Engineer: The target is a nuclear transport factor 2 family protein from Actinomycetota: MSTRETVDRFLDALGRLEEHEEVDPLVELFADDVRVDTATATDALRGSDGARKLWQEDRELFRSVSSEFRNQVVEGDVAILEWQRTAEGQDGGDLSHPGVTVLEVDGDRIARFAVYFDAARLHVRKPG

The starting nanobody, numbered sequentially like the target, is: EVQLVESGGGVVQPGGSLRLSCAASGSIFSIGSAAWYRQAPGKQRELVALIGALGSIRSADSVKGRFTISRVNAKDTVYLQMNSLRPEDTALYYCYMRIFQGDSWNKYWGQGTLVTVSS

Predicted complex (target, then binder):
Amino acid sequence: MSTRETVDRFLDALGRLEEHEEVDPLVELFADDVRVDTATATDALRGSDGARKLWQEDRELFRSVSSEFRNQVVEGDVAILEWQRTAEGQDGGDLSHPGVTVLEVDGDRIARFAVYFDAARLHVRKPG
Amino acid sequence: EVQLVESGGGVVQPGGSLRLSCAASGSIFSIGSAAWYRQAPGKQRELVALIGALGSIRSADSVKGRFTISRVNAKDTVYLQMNSLRPEDTALYYCYMRIFQGDSWNKYWGQGTLVTVSS
Repeated sequence: MSTRETVDRFLDALGRLEEHEEVDPLVELFADDVRVDTATATDALRGSDGARKLWQEDRELFRSVSSEFRNQVVEGDVAILEWQRTAEGQDGGDLSHPGVTVLEVDGDRIARFAVYFDAARLHVRKPG
Repeated sequence: EVQLVESGGGVVQPGGSLRLSCAASGSIFSIGSAAWYRQAPGKQRELVALIGALGSIRSADSVKGRFTISRVNAKDTVYLQMNSLRPEDTALYYCYMRIFQGDSWNKYWGQGTLVTVSS
């Protein structure tokens, strides 16, 4: 399976998570020892079991969420995915912000998932 | 069994800075989302900032640009860096976490740490 094919499966699985709260298709794409990095944490999350639990919890933060992808670049075993996320929080407040996801693919599995965005540009509104 | 311990509160002059810490202790499998809430006398508890396990950040408009939430997963600790403090920020600040334990997600609150910004 090519890196492009793995990326396409990731995008489909992400859509299922966002639209239907189906976490399993996404987690099944991750290597057992996947590394998850974020711009807002200093340590990586590791392991597919941990990732499953955290992706489930993350989806539960939002009443609705949608990601639109703009640029997608695949070179070798690395993909760079530019997106705009729009979401409505369960506890109030909406957000809309751009970001970038990096996927490092090993065979047909994602070995590293990283997400980066500028938190200072987030639009967060507490309903009054 | 699980306890959240806040620290870092205190008295500071307007324009000053404080850094709040919240550490989770006990038998936990993983920490999901975490947040800081605050409650001033006579007011309802309000969200200050939230950080998701995968890096989502949400902040109240009143603190945007001044407060920064972060986490260190290896230490099970969440921080709130509070800059450019104002008298209106005076409140009891509570740590909140969703923690996976056993086979379910549970909600935990700290006891609170007091922040006083004296004019």

Analyst: Every structure and outcome here is a computer prediction, with no lab measurement behind it.

Engineer: G55Q and S56H in the binder's CDR2, with R98E in CDR3: good idea or bad?

Analyst: Bad; predicted binding drops, and no reliable pose emerges. R98 forms salt bridges with target E57 and E60, so reversing its charge may cause repulsion, but the three mutations can't be separated.

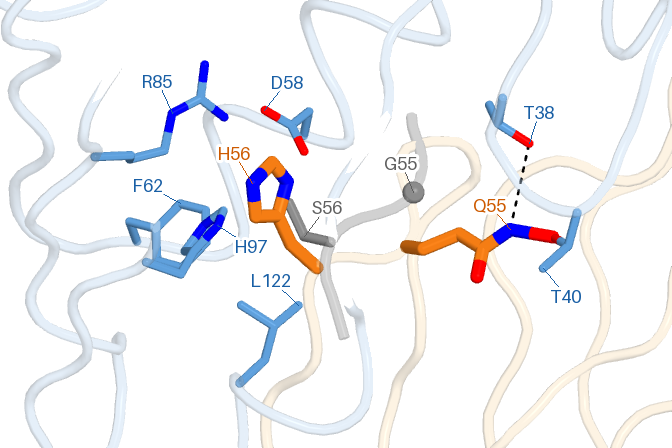
S56H and G55Q near target D58, F62 and R85, with old side chains gray, new ones orange and target residues blue. Each close-up shows one of several predicted models, with close polar atoms joined by dashes; the text goes by what most predictions agree on, which may be fewer bonds.

Engineer: What happens with G55D alone?

Analyst: Binding likely goes down. Glycine only grazes target T40 and F117, and the aspartate variant has no dependable pose to explain the loss.

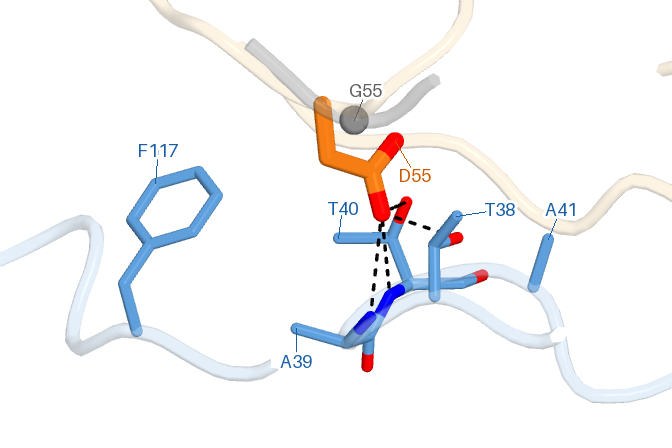
G55D near target T40 and F117.

Engineer: True or false: S33N in CDR1, S56A and F100R in CDR3 change binding very little.

Analyst: False; predicted binding deteriorates, leaving the pose uncertain. The original serines hydrogen-bond to target E57 and R85, respectively. F100 rests against target K53, which might repel an arginine.

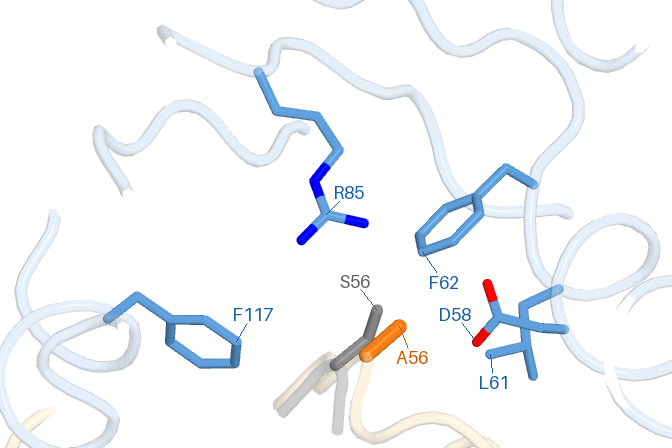
S56A near target F62 and R85.

Engineer: Is the effect of L54I, I57L and S59V in CDR2 positive, negative or null?

Analyst: Positive in the prediction, so all three stay. I54 keeps the packing against target L54, W55 and D58. L57 reaches target F117 and A119 as well as L122, a plausible hydrophobic gain, while V59 makes no consistent contact. Framework R71 and N73 gain hydrogen bonds to target T40 and D43.

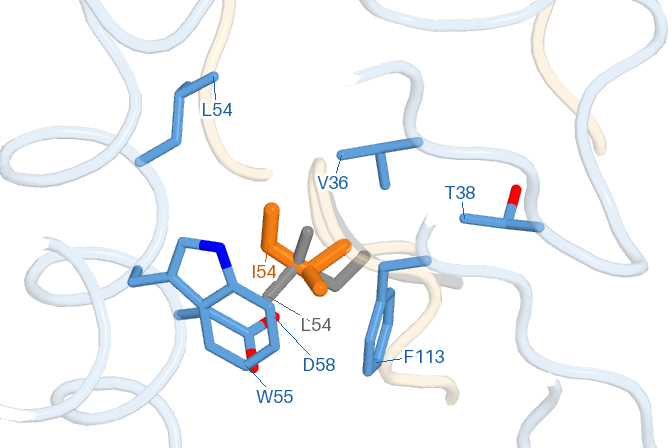
L54I near target L54, W55 and D58.

Engineer: G52E with L57M: keep, cut or indifferent?

Analyst: Cut; modelled binding worsens sharply, with no trustworthy pose. G52 lies beside target D58 and L61, where glutamate could bring crowding and repulsion. Methionine may also disturb L57's packing.

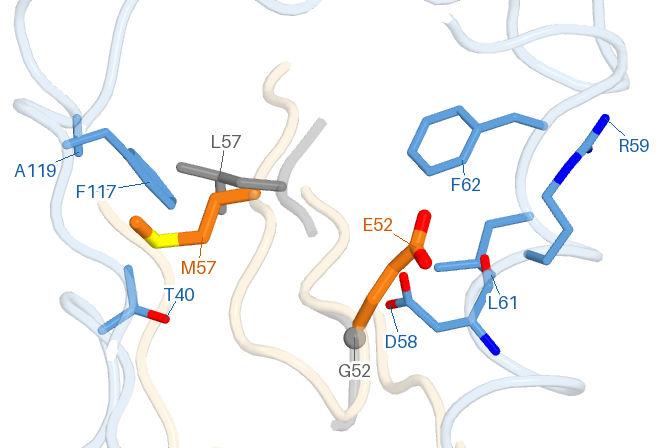
L57M and G52E, overlaid on the earlier pose, near target D58, L61 and F117.

Engineer: Is binding diminished by G32P in CDR1?

Analyst: Yes, greatly, in the prediction, and the pose is unresolved. Glycine just brushes target L54 and E57; proline's rigid ring may distort the loop next to binder S33.

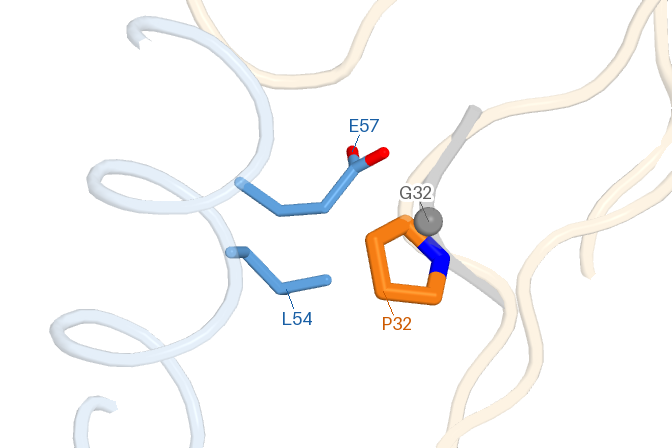
G32P, overlaid on the earlier pose, near target L54 and E57.

Engineer: G55Q by itself: good idea or bad?

Analyst: Good; predicted affinity rises sharply, and it is carried forward. Where glycine hardly touches anything, glutamine packs against target W55, R85 and V115, apparently filling empty space. The backbones of Q55 and S56 also gain hydrogen bonds to target D58.

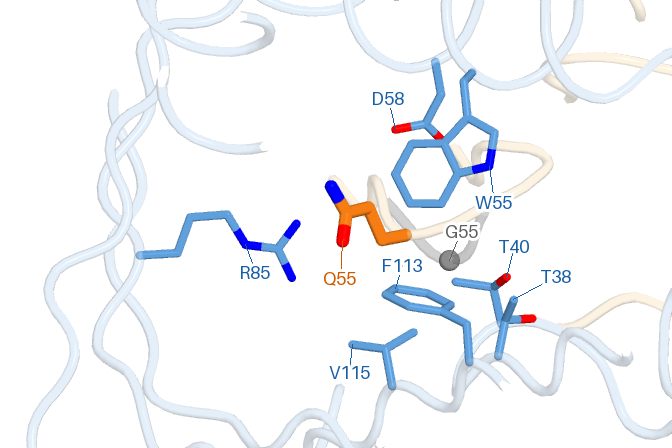
G55Q near target W55, D58, R85 and V115.

Engineer: What happens with I51G in CDR2?

Analyst: Binding likely goes up, so it joins the best design so far. Packing against target T40 mostly disappears, but I54 gains a backbone hydrogen bond with target A39, and V59 meets target L122. Removing bulk may let the loop settle closer.

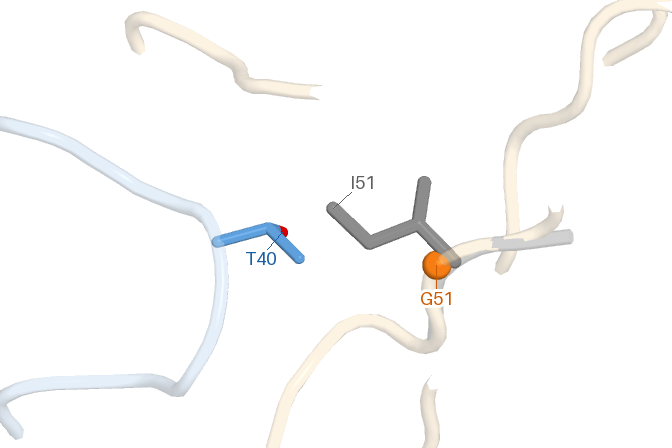
I51G beside target T40.

Engineer: True or false: F29S in CDR1, with S56H and R98E, changes binding very little.

Analyst: False; predicted binding deteriorates badly, with no credible pose. F29 has no regular contact to lose, but S56 hydrogen-bonds to target D58, and R98 pairs with target E57. Either loss could matter.

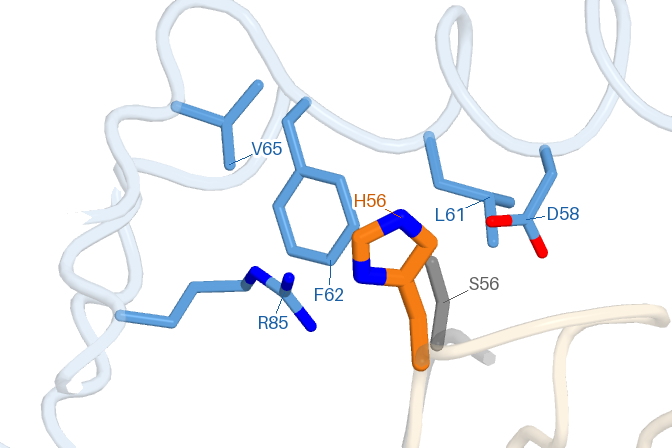
S56H near target D58, L61 and F62.

Engineer: G32F with S33Y: positive, negative or null?

Analyst: Strongly negative in the model, which finds no convincing pose. S33 holds target E57 through both backbone and side chain and touches target L61. Two aromatic rings probably overcrowd that spot.

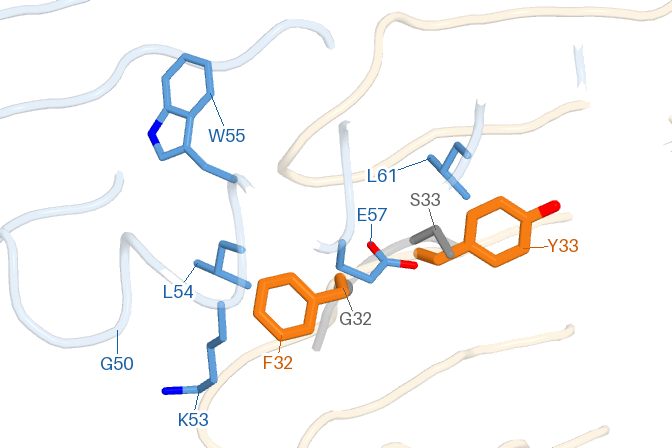
S33Y and G32F, overlaid on the earlier pose, near target L54, E57 and L61.

Engineer: Your call on reverting with I54L: keep, cut or indifferent?

Analyst: Cut; predicted binding worsens. Leucine still packs against target L54, W55 and D58, but the backbone bond to target A39 goes, as do the backbone bonds from binder positions 54 to 56 to target D58. Isoleucine's branching near the backbone may hold the loop in shape.

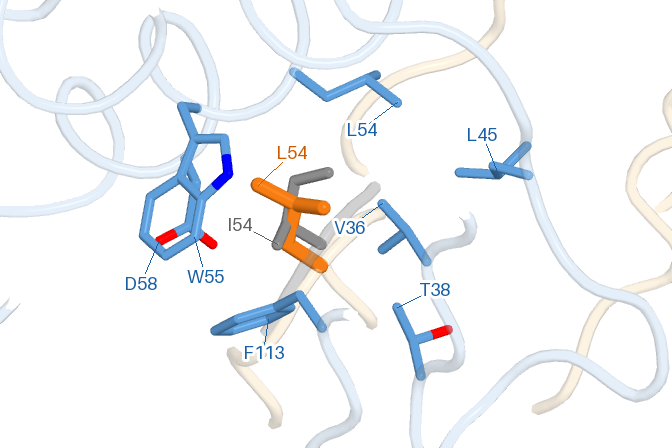
I54L near target L54, W55 and D58.

Engineer: Is binding diminished by S33G, Q55G and, in CDR3, W105L?

Analyst: Yes, modelled binding falls steeply. G33 keeps only its backbone bond to target E57. G55 loses glutamine's packing and its bonds to target D58 and R85. L105 touches target E57 but gives up tryptophan's contacts with K53 and L54. Round seven makes losing glutamine a likely contributor.

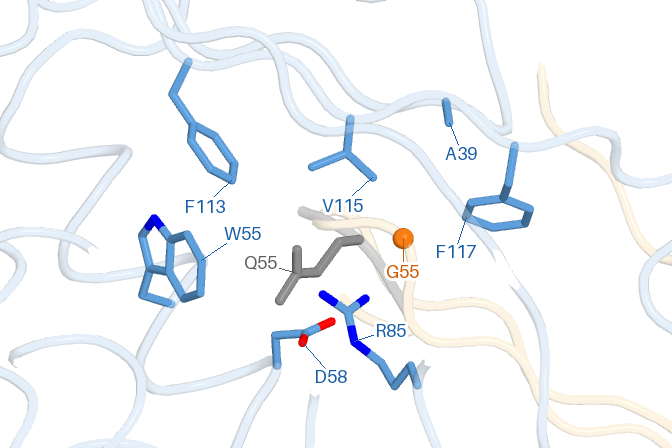
Q55G near target W55, R85 and V115.

Engineer: Q55D: good idea or bad?

Analyst: Bad; predicted binding drops. Aspartate forms a salt bridge with target R85, but loses the packing on target W55 and puts negative charge beside target D58. Those costs seem to outweigh the bridge, and may bear on round two as well.

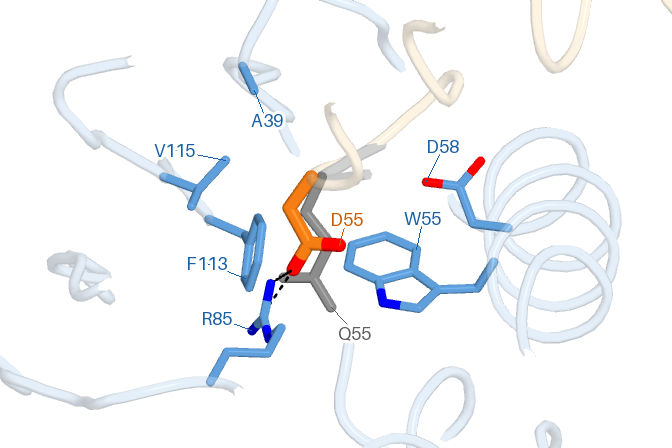
Q55D near target W55, D58 and R85.

Engineer: What happens with S33A, I54F and Q55G?

Analyst: Binding likely goes far down. A33 loses the side-chain bond to target E57, and glutamine's contacts vanish again. F54 reaches further, to target V36, T38 and A51, yet loses its backbone bonds to A39 and D58. The extra packing evidently can't offset the combined losses.

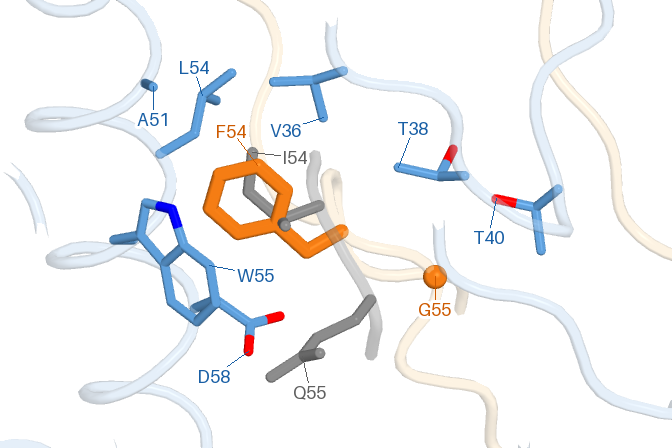
I54F and Q55G near target V36, T38, W55 and D58.

Engineer: True or false: S56H with R98E changes binding very little.

Analyst: False; predicted binding deteriorates severely, again without a reliable pose. So round nine's loss doesn't require F29S. S56's hydroxyl beside target D58 and R98's positive charge beside target E57 still go together, so neither takes the blame alone.

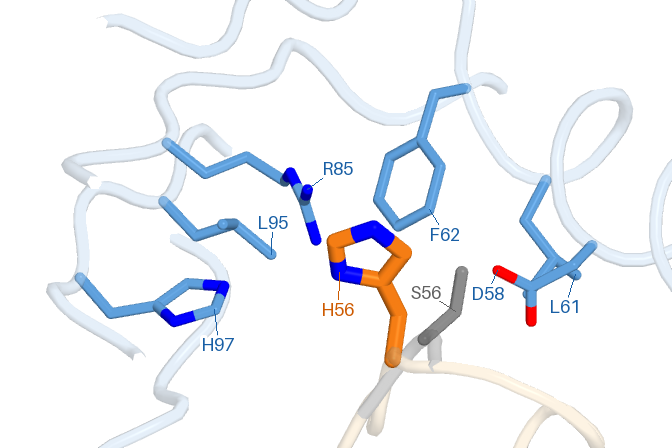
S56H near target D58, F62 and R85.

Engineer: S56H with W105L: positive, negative or null?

Analyst: Positive in the prediction, and both stay. H56 keeps the backbone bond to target D58 and packs against target L61 as well as F62. L105 scarcely reaches target E57, while F100 gains contact with target L54, though Q55 loses some packing. Neither mutation earns sole credit, but histidine's fit here points to R98E as the likelier problem earlier.

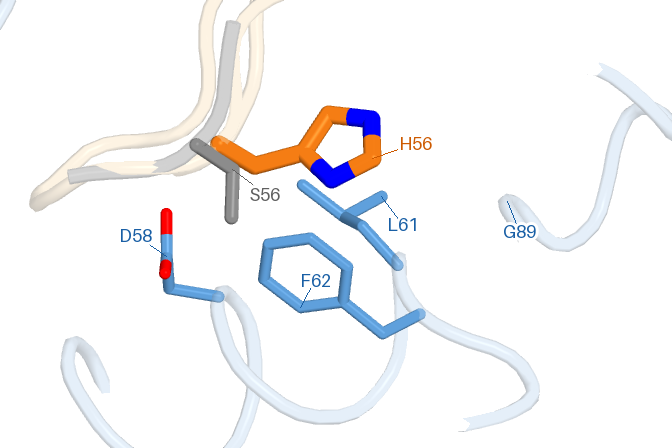
S56H near target D58, L61 and F62.

Engineer: Which design is best overall?

Analyst: That one, with predicted binding far above the start and a confidently modelled interface. It carries I51G, L54I, G55Q, S56H, L57L's parent change I57L, S59V and W105L: EVQLVESGGGVVQPGGSLRLSCAASGSIFSIGSAAWYRQAPGKQRELVALGGAIQHLRVADSVKGRFTISRVNAKDTVYLQMNSLRPEDTALYYCYMRIFQGDSLNKYWGQGTLVTVSS

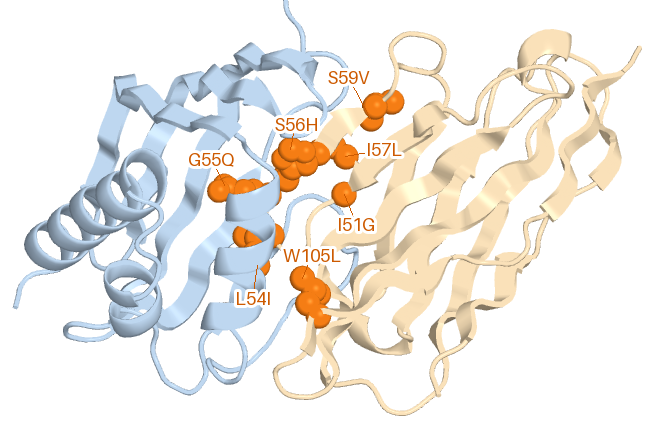
The final complex, with the target pale blue, the binder pale orange and side chains that differ from the start as orange spheres.

Engineer: What does this target want from a binder?

Analyst: The predictions favor a CDR2 whose backbone hydrogen-bonds to target D58 and A39. That goes with glycine at binder position 51, isoleucine over leucine at 54, and neutral glutamine at 55 reaching target R85. Histidine suits 56 beside target L61 and F62, and leucine suits 57 against target F117, A119 and L122, though both arrive alongside other mutations.

They also favor keeping binder S33 and R98 facing target E57. Binder R58 pairs with target D91, F100 and D103 meet target K53, and framework R71 and N73 bond along target T40 to D43, though these roles aren't tested singly. Avoid proline at binder 32 and glycine or aspartate at 55. On weaker evidence from combined mutations, avoid aromatic bulk at 32 and 33 and glutamate at 52 or 98, where it would face the target's acidic helix.